Notebook: a nanobody against a MORN repeat variant from Methylomagnum ishizawai

The chemical problem at this site is mixed character. The target offers a strand surface where greasy side chains sit close to acids and bases, so a binder must bury the first without stranding the second. The target is a MORN repeat variant, possibly one domain of a longer protein, and the binder is a nanobody. The structures here are computed models, and whether a mutation helps, harms or leaves binding alone is likewise a computed judgment, not a measurement. Numbering is sequential along each chain shown, not an antibody scheme.

Target sequence: MRKKLANITMLLGLMLALPVRAEIWVCDYDGSWSTFGSNNKGKFTWNVFWKSKAGAGWEINGEYTDRYGRSLLDGNCNDHTCKLTQVYHSGELNGKQYFWKGNYTDETIGNAKTVNRFEGTWGATPSAGDGLWRAVATCVRK

Starting binder sequence: DVQLQASGGGSVQAGGSLRLSCVASQNVSDFALVGWYRQVPGSQRERVALILGDVIKYAGSVEGRFTISRDNAKNSIYLQMNNLKPEDSAVYYCRAMLESVYWGQGTQVTVSS

Backbone model:
């Protein structure tokens, strides 16, 4: 995905602040989730907008769909670790909220193109302790 | 504030063809992702086809039968559906993504055996 140069002190740039455009990537994930101690599991799709933040972080926003409905699955990522909040806005779980934690890796596969993979946990509380998830996407820089 | 208008649905016999259209209120070349999803009553929307940059992806069940395309001059996204089967019956929704996600209102496709 995005790699930031960690050593900002090696840049002898202008002392005046210049506008810094956010780096934007768009990803199309296929994923799955499972529930500890249960056969309850599912597949999902998730279309995600990654926007760079100051300090080498990312804000991510996406629309998620599984058999229970459509939801927003949004959050923030730092150092390849993300905390996400899911809120269903349709279907039988409309209004329900879940919490996801995940780690991602990415692999450059072309100019402005990567494969991004998530693994993590999800749950009904912020501890995200009710199950596992994984996802994979092709991502392109806008 | 992007508007998407889906059309081109209808009823056809199995083996027939339909072409769905989705007209956008702004340049379709600006979207990082455009696509088509479908939904049958009692199920959730499923991805059918999408264009992401220069990458095109299809659901396995439609690969070889459906073709997604876009026409920047007409500000439109198309889904050509050939060799239609009864299981292709659904409401089809177009979708676009720039800095936000936008959906069309849907168009019904019904395939009779």
């Amino acid at each position: 995905m995005r790699k930031k140069l960690a050593n900002i002190t090696m840049l002898l740039g202008l002392m005046l602040a210049l506008p810094v455009r956010a780096e934007i990537w768009v990803c199309d994930y296929d994923g799955s989730w499972s529930t500890f101690g249960s056969n309850n599991k599912g597949k999902f799709t998730w279309n995600v907008f990654w926007k760079s933040k100051a300090g080498a972080g990312w804000e991510i926003n996406g629309e998620y769909t599984d058999r229970y409905g459509r939801s927003l699955l949004d959050g923030n990522c730092n150092d390849h670790t993300c905390k996400l909040t899911q809120v269903y806005h349709s279907g039988e779980l409309n209004g329900k909220q879940y919490f996801w934690k995940g780690n991602y890796t990415d692999e450059t596969i072309g100019n402005a193109k990567t494969v991004n993979r998530f693994e993590g946990t999800w749950g009904a509380t912020p501890s995200a302790g009710d199950g596992l998830w994984r996802a994979v996407a092709t991502c392109v820089r806008k | 504030d992007v508007q998407l208008q889906a059309s081109g649905g209808g009823s056809v016999q199995a083996g027939g063809s339909l072409r769905l259209s989705c007209v956008a209120s702004q340049n379709v070349s600006d979207f990082a992702l455009v696509g088509w999803y479908r939904q049958v009553p009692g199920s959730q929307r499923e991805r059918v086809a999408l264009i992401l940059g220069d990458v095109i992806k299809y659901a396995g069940s439609v690969e070889g039968r459906f073709t997604i395309s876009r026409d920047n001059a007409k500000n439109s996204i198309y889904l050509q559906m050939n060799n239609l089967k009864p299981e292709d019956s659904a409401v089809y929704y177009c979708r676009a993504m720039l800095e936000s996600v936008y959906w069309g209102q849907g168009t019904q496709v019904t395939v009779s055996s």

On the target, Ile24, Val26, Val48, Phe49 and Val140 supply the greasy surface. Around them stand the acids Asp28, Asp30, Glu63 and Asp66 and the bases Lys51, Arg67, Arg70, Lys113 and Lys142. In the starting model, the binder's Ala32, Leu33, Leu52 and Met97 cover Val26. Its Arg47 and Lys57 pair with Asp28, its Asp54 with Lys113, and its Arg95 with Glu63. One flaw is visible: the binder's Arg45 lies near the target's Arg70, like charge facing like.

Round 1. The mutation is D54L, in CDR2. In the starting design, which is the first running best, Asp54 forms a salt bridge with the target's Lys113. Entry for D54L: relative to the running best, predicted binding deteriorates. The model finds no placement it can trust, so the new contacts cannot be read. The likely reason is charge, since leucine cannot answer the lysine as aspartate does. Asp54 stays.

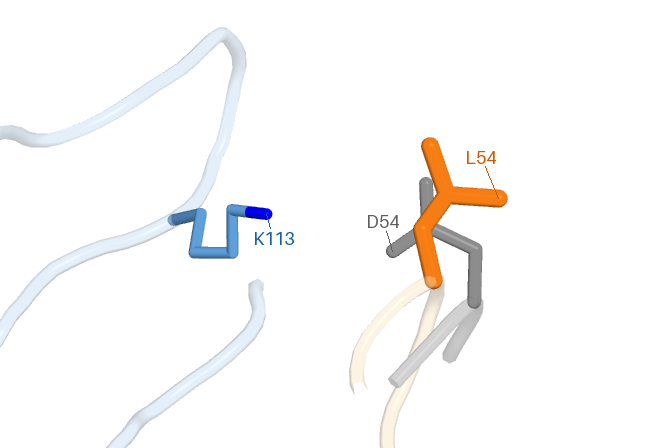
Close-up of D54L, with the old side chain in gray, the new one in orange and the target's Lys113 in blue. The close-ups each come from a single predicted structure, whose polar contacts are dashed; the text goes by what most predictions agree on, which may be fewer bonds.

Round 2. The mutation is L50K, also in CDR2. Leu50 lies against the target's Asp28, an acid that the binder's Arg47 and Lys57 already engage. If the binder is given L50K, it will likely bind the target worse. Again the model offers no dependable arrangement. A lysine might look suited to an acid, but with two basic residues already there, a third positive charge is probably more burden than help. Leu50 stays.

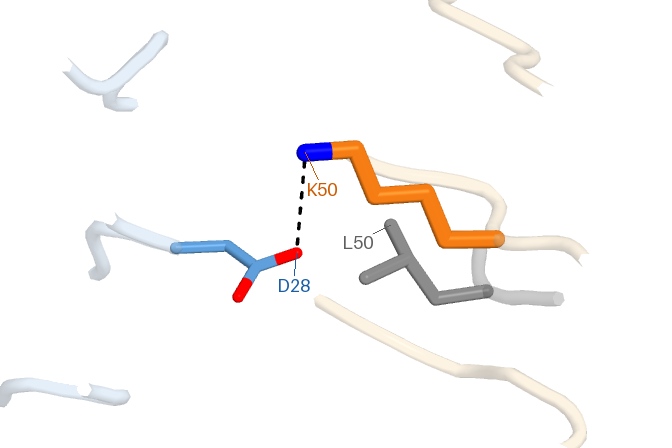
Close-up of L50K beside the target's Asp28.

Round 3. The mutation is E99F, in CDR3. Glu99 only grazes the target's Phe49 in the running best. Against the target, E99F makes for an unchanged binder, as far as the prediction can tell. Phe99 now rests against the target's Ile24, a reasonable match of greasy surfaces, though evidently not one that shifts the balance. The mutation is not carried forward, and Glu99 stays.

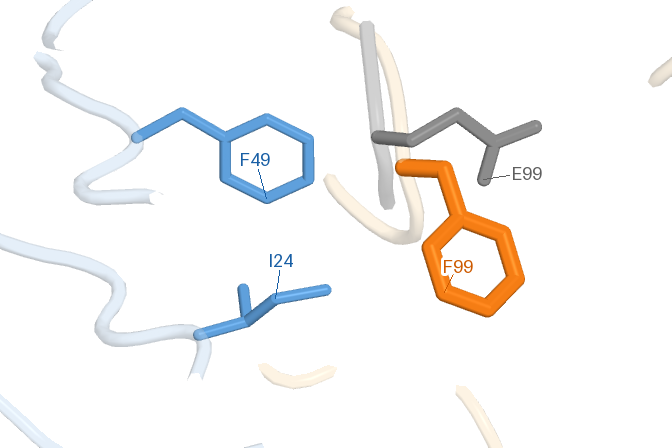
Close-up of E99F with the target's Ile24 and Phe49.

Round 4. The mutation is L98S, in CDR3. Leu98 has only slight contact with the target's Phe49 and Lys142. Variant L98S -> predicted affinity gain. Ser98 touches the same two residues, and Val26 as well, just as lightly, so the contacts hardly account for the change. One plausible reason is polarity: a small polar side chain is more at ease than leucine beside a charged lysine when little is being buried. L98S is carried forward into the new running best.

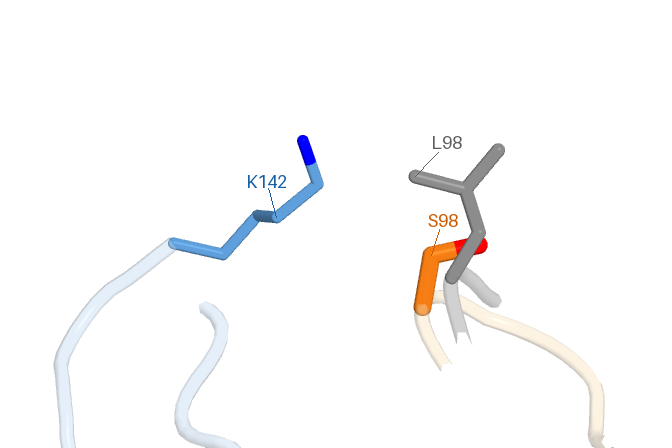
Close-up of L98S beside the target's Lys142.

Round 5. The mutation is E99F once more, now with Ser98 as its neighbor. In this running best, Glu99 lies more firmly against the target's Phe49 than it did before. It seems that the E99F variant binds the target less strongly than the running best, by computed ranking. No reliable pose emerges, so the contacts of Phe99 are unknown. Glu99 perhaps has more to lose here than it had beside Leu98. Glu99 stays.

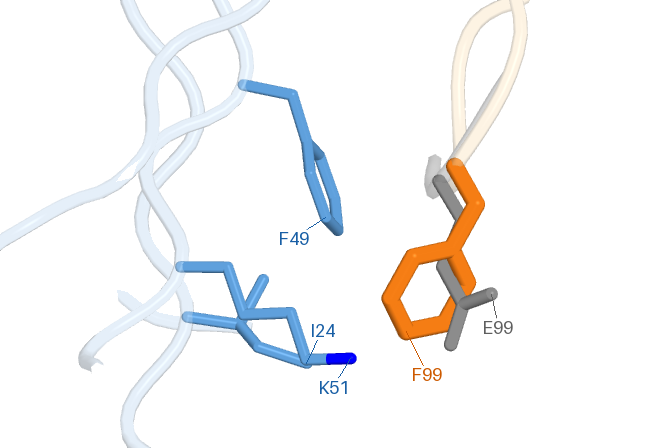
Close-up of E99F with the target's Ile24, Phe49 and Lys51.

Round 6. The mutation is V101S, near the end of CDR3. Val101 comes only marginally near the target's Glu63, a residue that the binder's Arg95 and Trp103 already hold. Introduced into this binder, V101S is predicted to be an improvement for binding. Ser101 hydrogen-bonds to Glu63 through its side chain, and the binder's backbone at this position adds another hydrogen bond to the same residue. Valine's side chain cannot hydrogen-bond, so polarity is the likely reason. V101S joins L98S in the new running best.

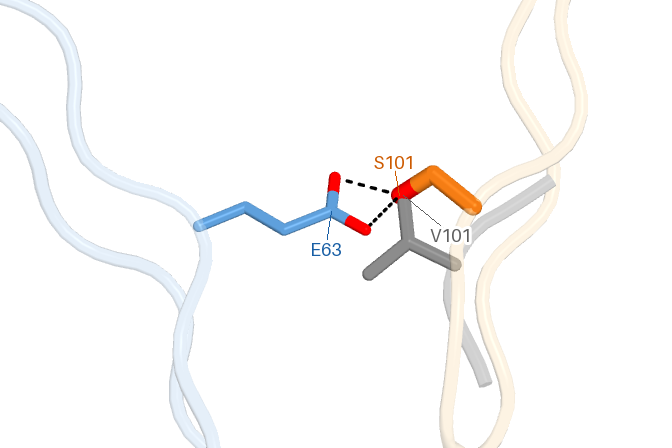
Close-up of V101S beside the target's Glu63.

Round 7. The mutation is G53F, in CDR2. Gly53 has only a faint contact with the target's Val140. Entry for G53F: relative to the running best, predicted binding deteriorates, and by a large margin. The model cannot settle on a credible pose. Size is the likely trouble, because phenylalanine puts a large ring where there was no side chain at all. Gly53 stays.

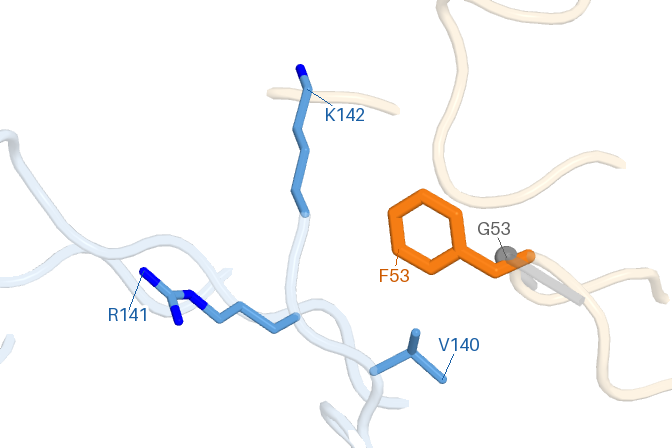
Close-up of G53F with the target's Val140, Arg141 and Lys142.

Round 8. The mutation is S98D, at the position changed in round 4. Ser98 currently grazes the target's Phe49. If the binder is given S98D, it will likely bind the target no differently. Asp98 makes light contact with Phe49 and Lys142, and the binder's Ala32 now rests against Lys142 too. An acid near a lysine sounds favorable, but no salt bridge appears in the model, which may be why nothing is gained. Ser98 stays.

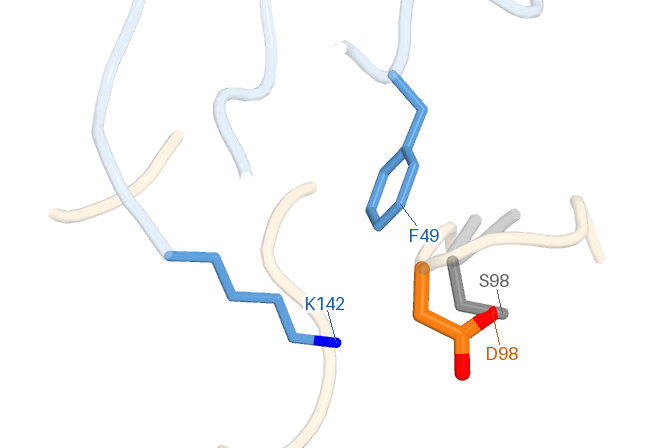
Close-up of S98D with the target's Phe49 and Lys142.

Round 9. The mutation is S100M, in CDR3. Ser100 has a slight contact with the target's Glu63. Against the target, S100M makes for a worse binder, according to the prediction. Met100 holds no lasting contact with the target. A long greasy side chain that finds nothing greasy to cover is a probable liability beside an acid. Ser100 stays.

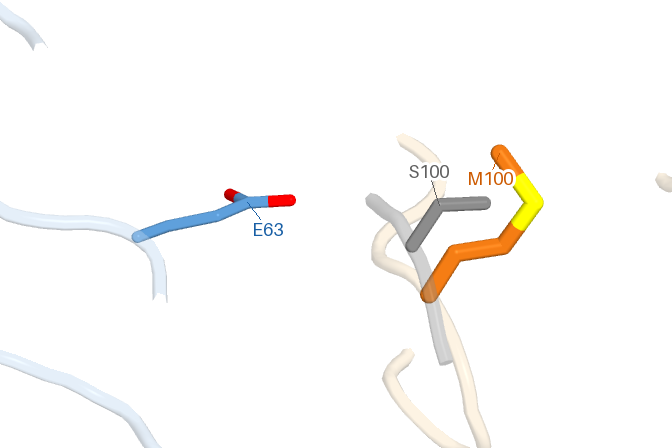
Close-up of S100M beside the target's Glu63.

Round 10. The mutation is E99G. Glu99 rests against the target's Phe49. Variant E99G -> predicted affinity loss, and a large one. Gly99 keeps only a trace of contact with Phe49. The simplest inference is that the missing side chain matters, since glycine has nothing to lay over the ring. Glu99 stays.

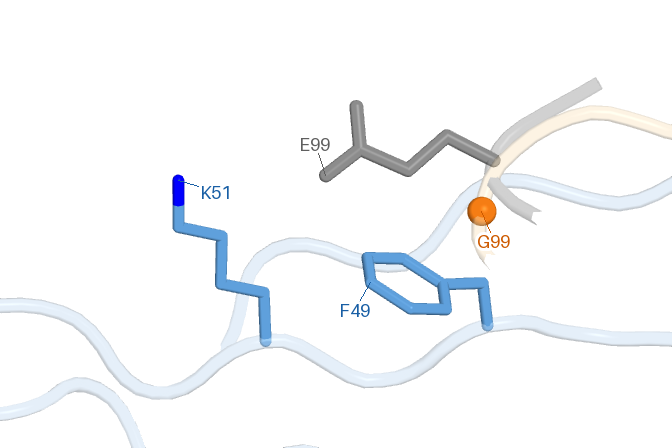
Close-up of E99G with the target's Phe49 and Lys51.

Round 11. Two mutations arrive together: A32V in CDR1 and S100G in CDR3. Ala32 lies against the target's Val26, while Ser100 is only just in reach of Glu63. It seems that the A32V, S100G variant binds the target far more strongly than the running best, in the computed ranking. Val32 still covers Val26 and now reaches Val140 and Lys142 as well. Gly100 slightly touches Phe49, and the binder's Glu99 comes to lie against Lys51. The larger greasy side chain at 32 is a likely contributor, but this round alone cannot divide the credit. Both mutations are carried forward, alongside L98S and V101S.

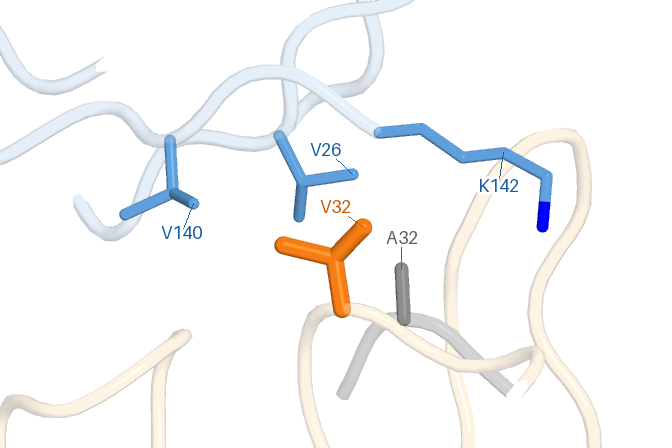
Close-up of A32V with the target's Val26, Val140 and Lys142.

Round 12. The mutation is V32A, which restores alanine at 32 while Gly100 remains. Val32 covers the target's Val26, Val140 and Lys142. Introduced into this binder, V32A is predicted to be a setback for binding, and a large one. Ala32 keeps only Val26, and Glu99 loses its contact with Lys51. This isolates the valine: with Gly100 in place, much of the predicted strength depends on it, probably through the greasy surface it covers. Val32 stays.

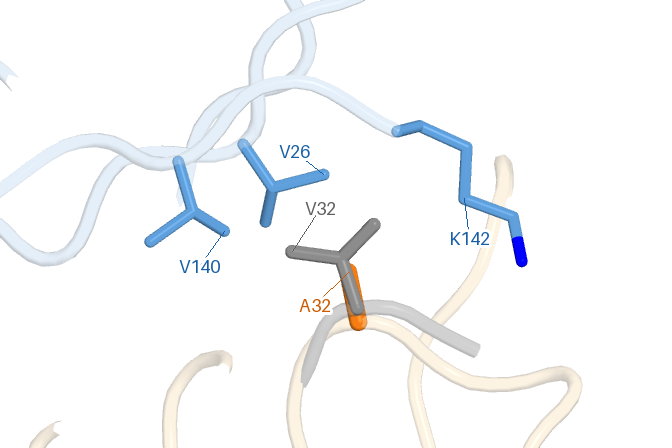
Close-up of V32A with the target's Val26, Val140 and Lys142.

Round 13. The mutation is V32W, at the same position. The valine it replaces rests on Val26, Val140 and Lys142. Entry for V32W: relative to the running best, predicted binding deteriorates greatly. Trp32 covers Ile24, Val26, Phe49 and Lys142 but gives up Val140. Around it, the binder's Leu33, Gln44 and Arg47 gain contacts with Asn47, Asp66 and Asp28, while Gln44, Leu52 and Glu99 lose theirs with Gly69, Thr138 and Ile24. The contact list does not clearly explain so large a drop; the bulk of tryptophan, disturbing its neighbors, is a possible cause. Val32 stays.

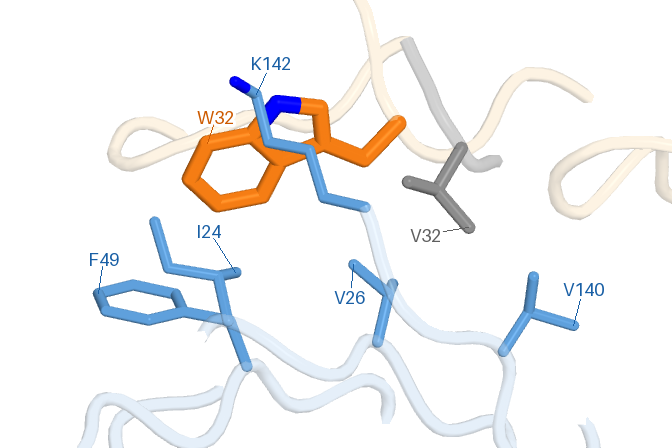
Close-up of V32W with the target's Ile24, Val26, Phe49, Val140 and Lys142.

Round 14. The mutation is G100L. Gly100 has a slight contact with the target's Phe49. If the binder is given G100L, it will likely bind the target much worse. Leu100 finds no stable partner, and Glu99 lets go of Lys51. Gln44 gains a side-chain hydrogen bond to the backbone of Arg67, and Arg47 lies against Asp28, but neither appears to compensate. Bulk without a partner is the likely fault. Gly100 stays.

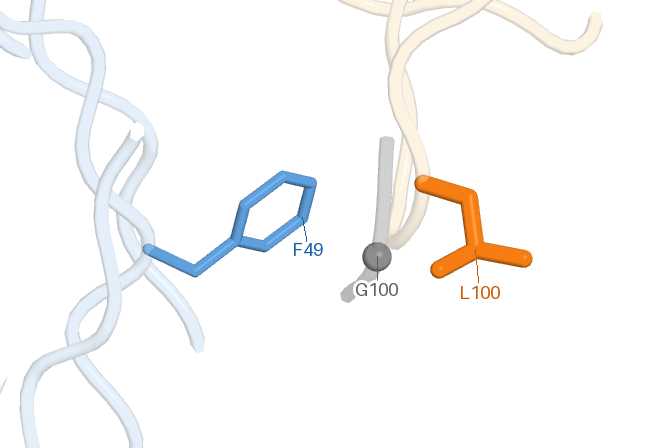
Close-up of G100L beside the target's Phe49.

Round 15. Two CDR2 mutations come together: L50T and G53D. Leu50 now touches the target's Asp28 only lightly, and Gly53 is similarly marginal at Val140. Against the target, L50T with G53D makes for a far worse binder, by prediction. Thr50 hydrogen-bonds to Asp28, and Asp53 rests against Val140. Leu33 shifts from Val26 to Asp28, and Val32 loses both Val140 and Lys142. Gln44 gains Asp66, and Arg47 gains a side-chain hydrogen bond to the backbone of Tyr29. The lost greasy contacts probably outweigh the polar gains, though the pair cannot be separated. Neither mutation is kept.

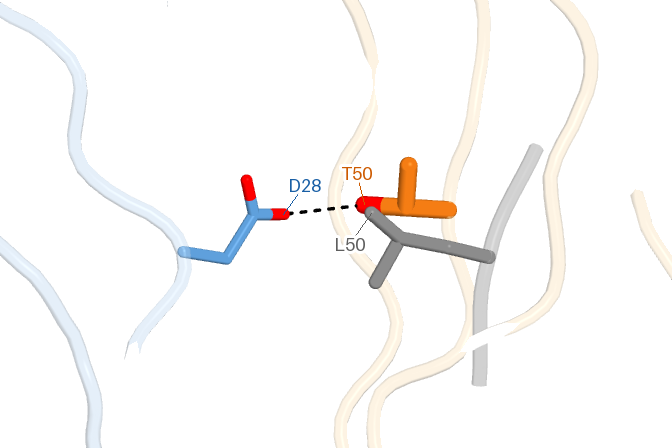
Close-up of L50T beside the target's Asp28.

The overall best is therefore the round 11 design, carrying A32V, L98S, S100G and V101S. It is predicted to bind far better than the starting design, and its modelled interface is confident.

Best binder sequence: DVQLQASGGGSVQAGGSLRLSCVASQNVSDFVLVGWYRQVPGSQRERVALILGDVIKYAGSVEGRFTISRDNAKNSIYLQMNNLKPEDSAVYYCRAMSEGSYWGQGTQVTVSS

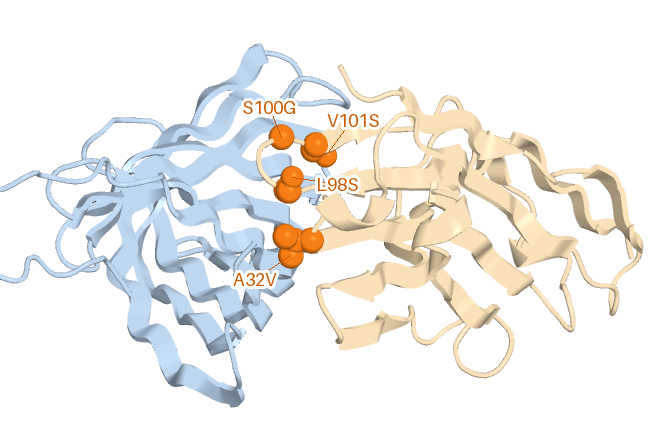
The whole complex, with the target in pale blue, the binder in pale orange and the side chains that differ from the start as orange spheres.

What does this target want from a binder? The predictions favor a greasy center of moderate size. Position 32 needs valine: alanine covers too little, and tryptophan does worse despite touching plenty. Leu33, Leu52 and Met97 share the cover over Val26, though none of them is varied here.

Around that center, the predictions favor matched polarity. Asp54 should remain an acid for Lys113, and Ser101 suits Glu63. Arg47, Lys57 and Arg95 also pair with target acids in the model, but are untested. Position 99 is best left as glutamate, which in the best design meets Phe49 and forms a salt bridge with Lys51. Phenylalanine there is neutral beside Leu98 but worse beside Ser98, and glycine is far worse. Position 98 favors serine over leucine, with aspartate about equal to serine.

Some places call for restraint. Position 100 does poorly with methionine or leucine; glycine sits in the best design, but its own share of the gain is unresolved. Position 53 rejects phenylalanine, and position 50 gains nothing from lysine. Threonine at 50 and aspartate at 53 fail as a pair, so their separate effects remain open. The broad advice is to avoid bulk that finds no partner, and not to trade greasy cover for a new hydrogen bond.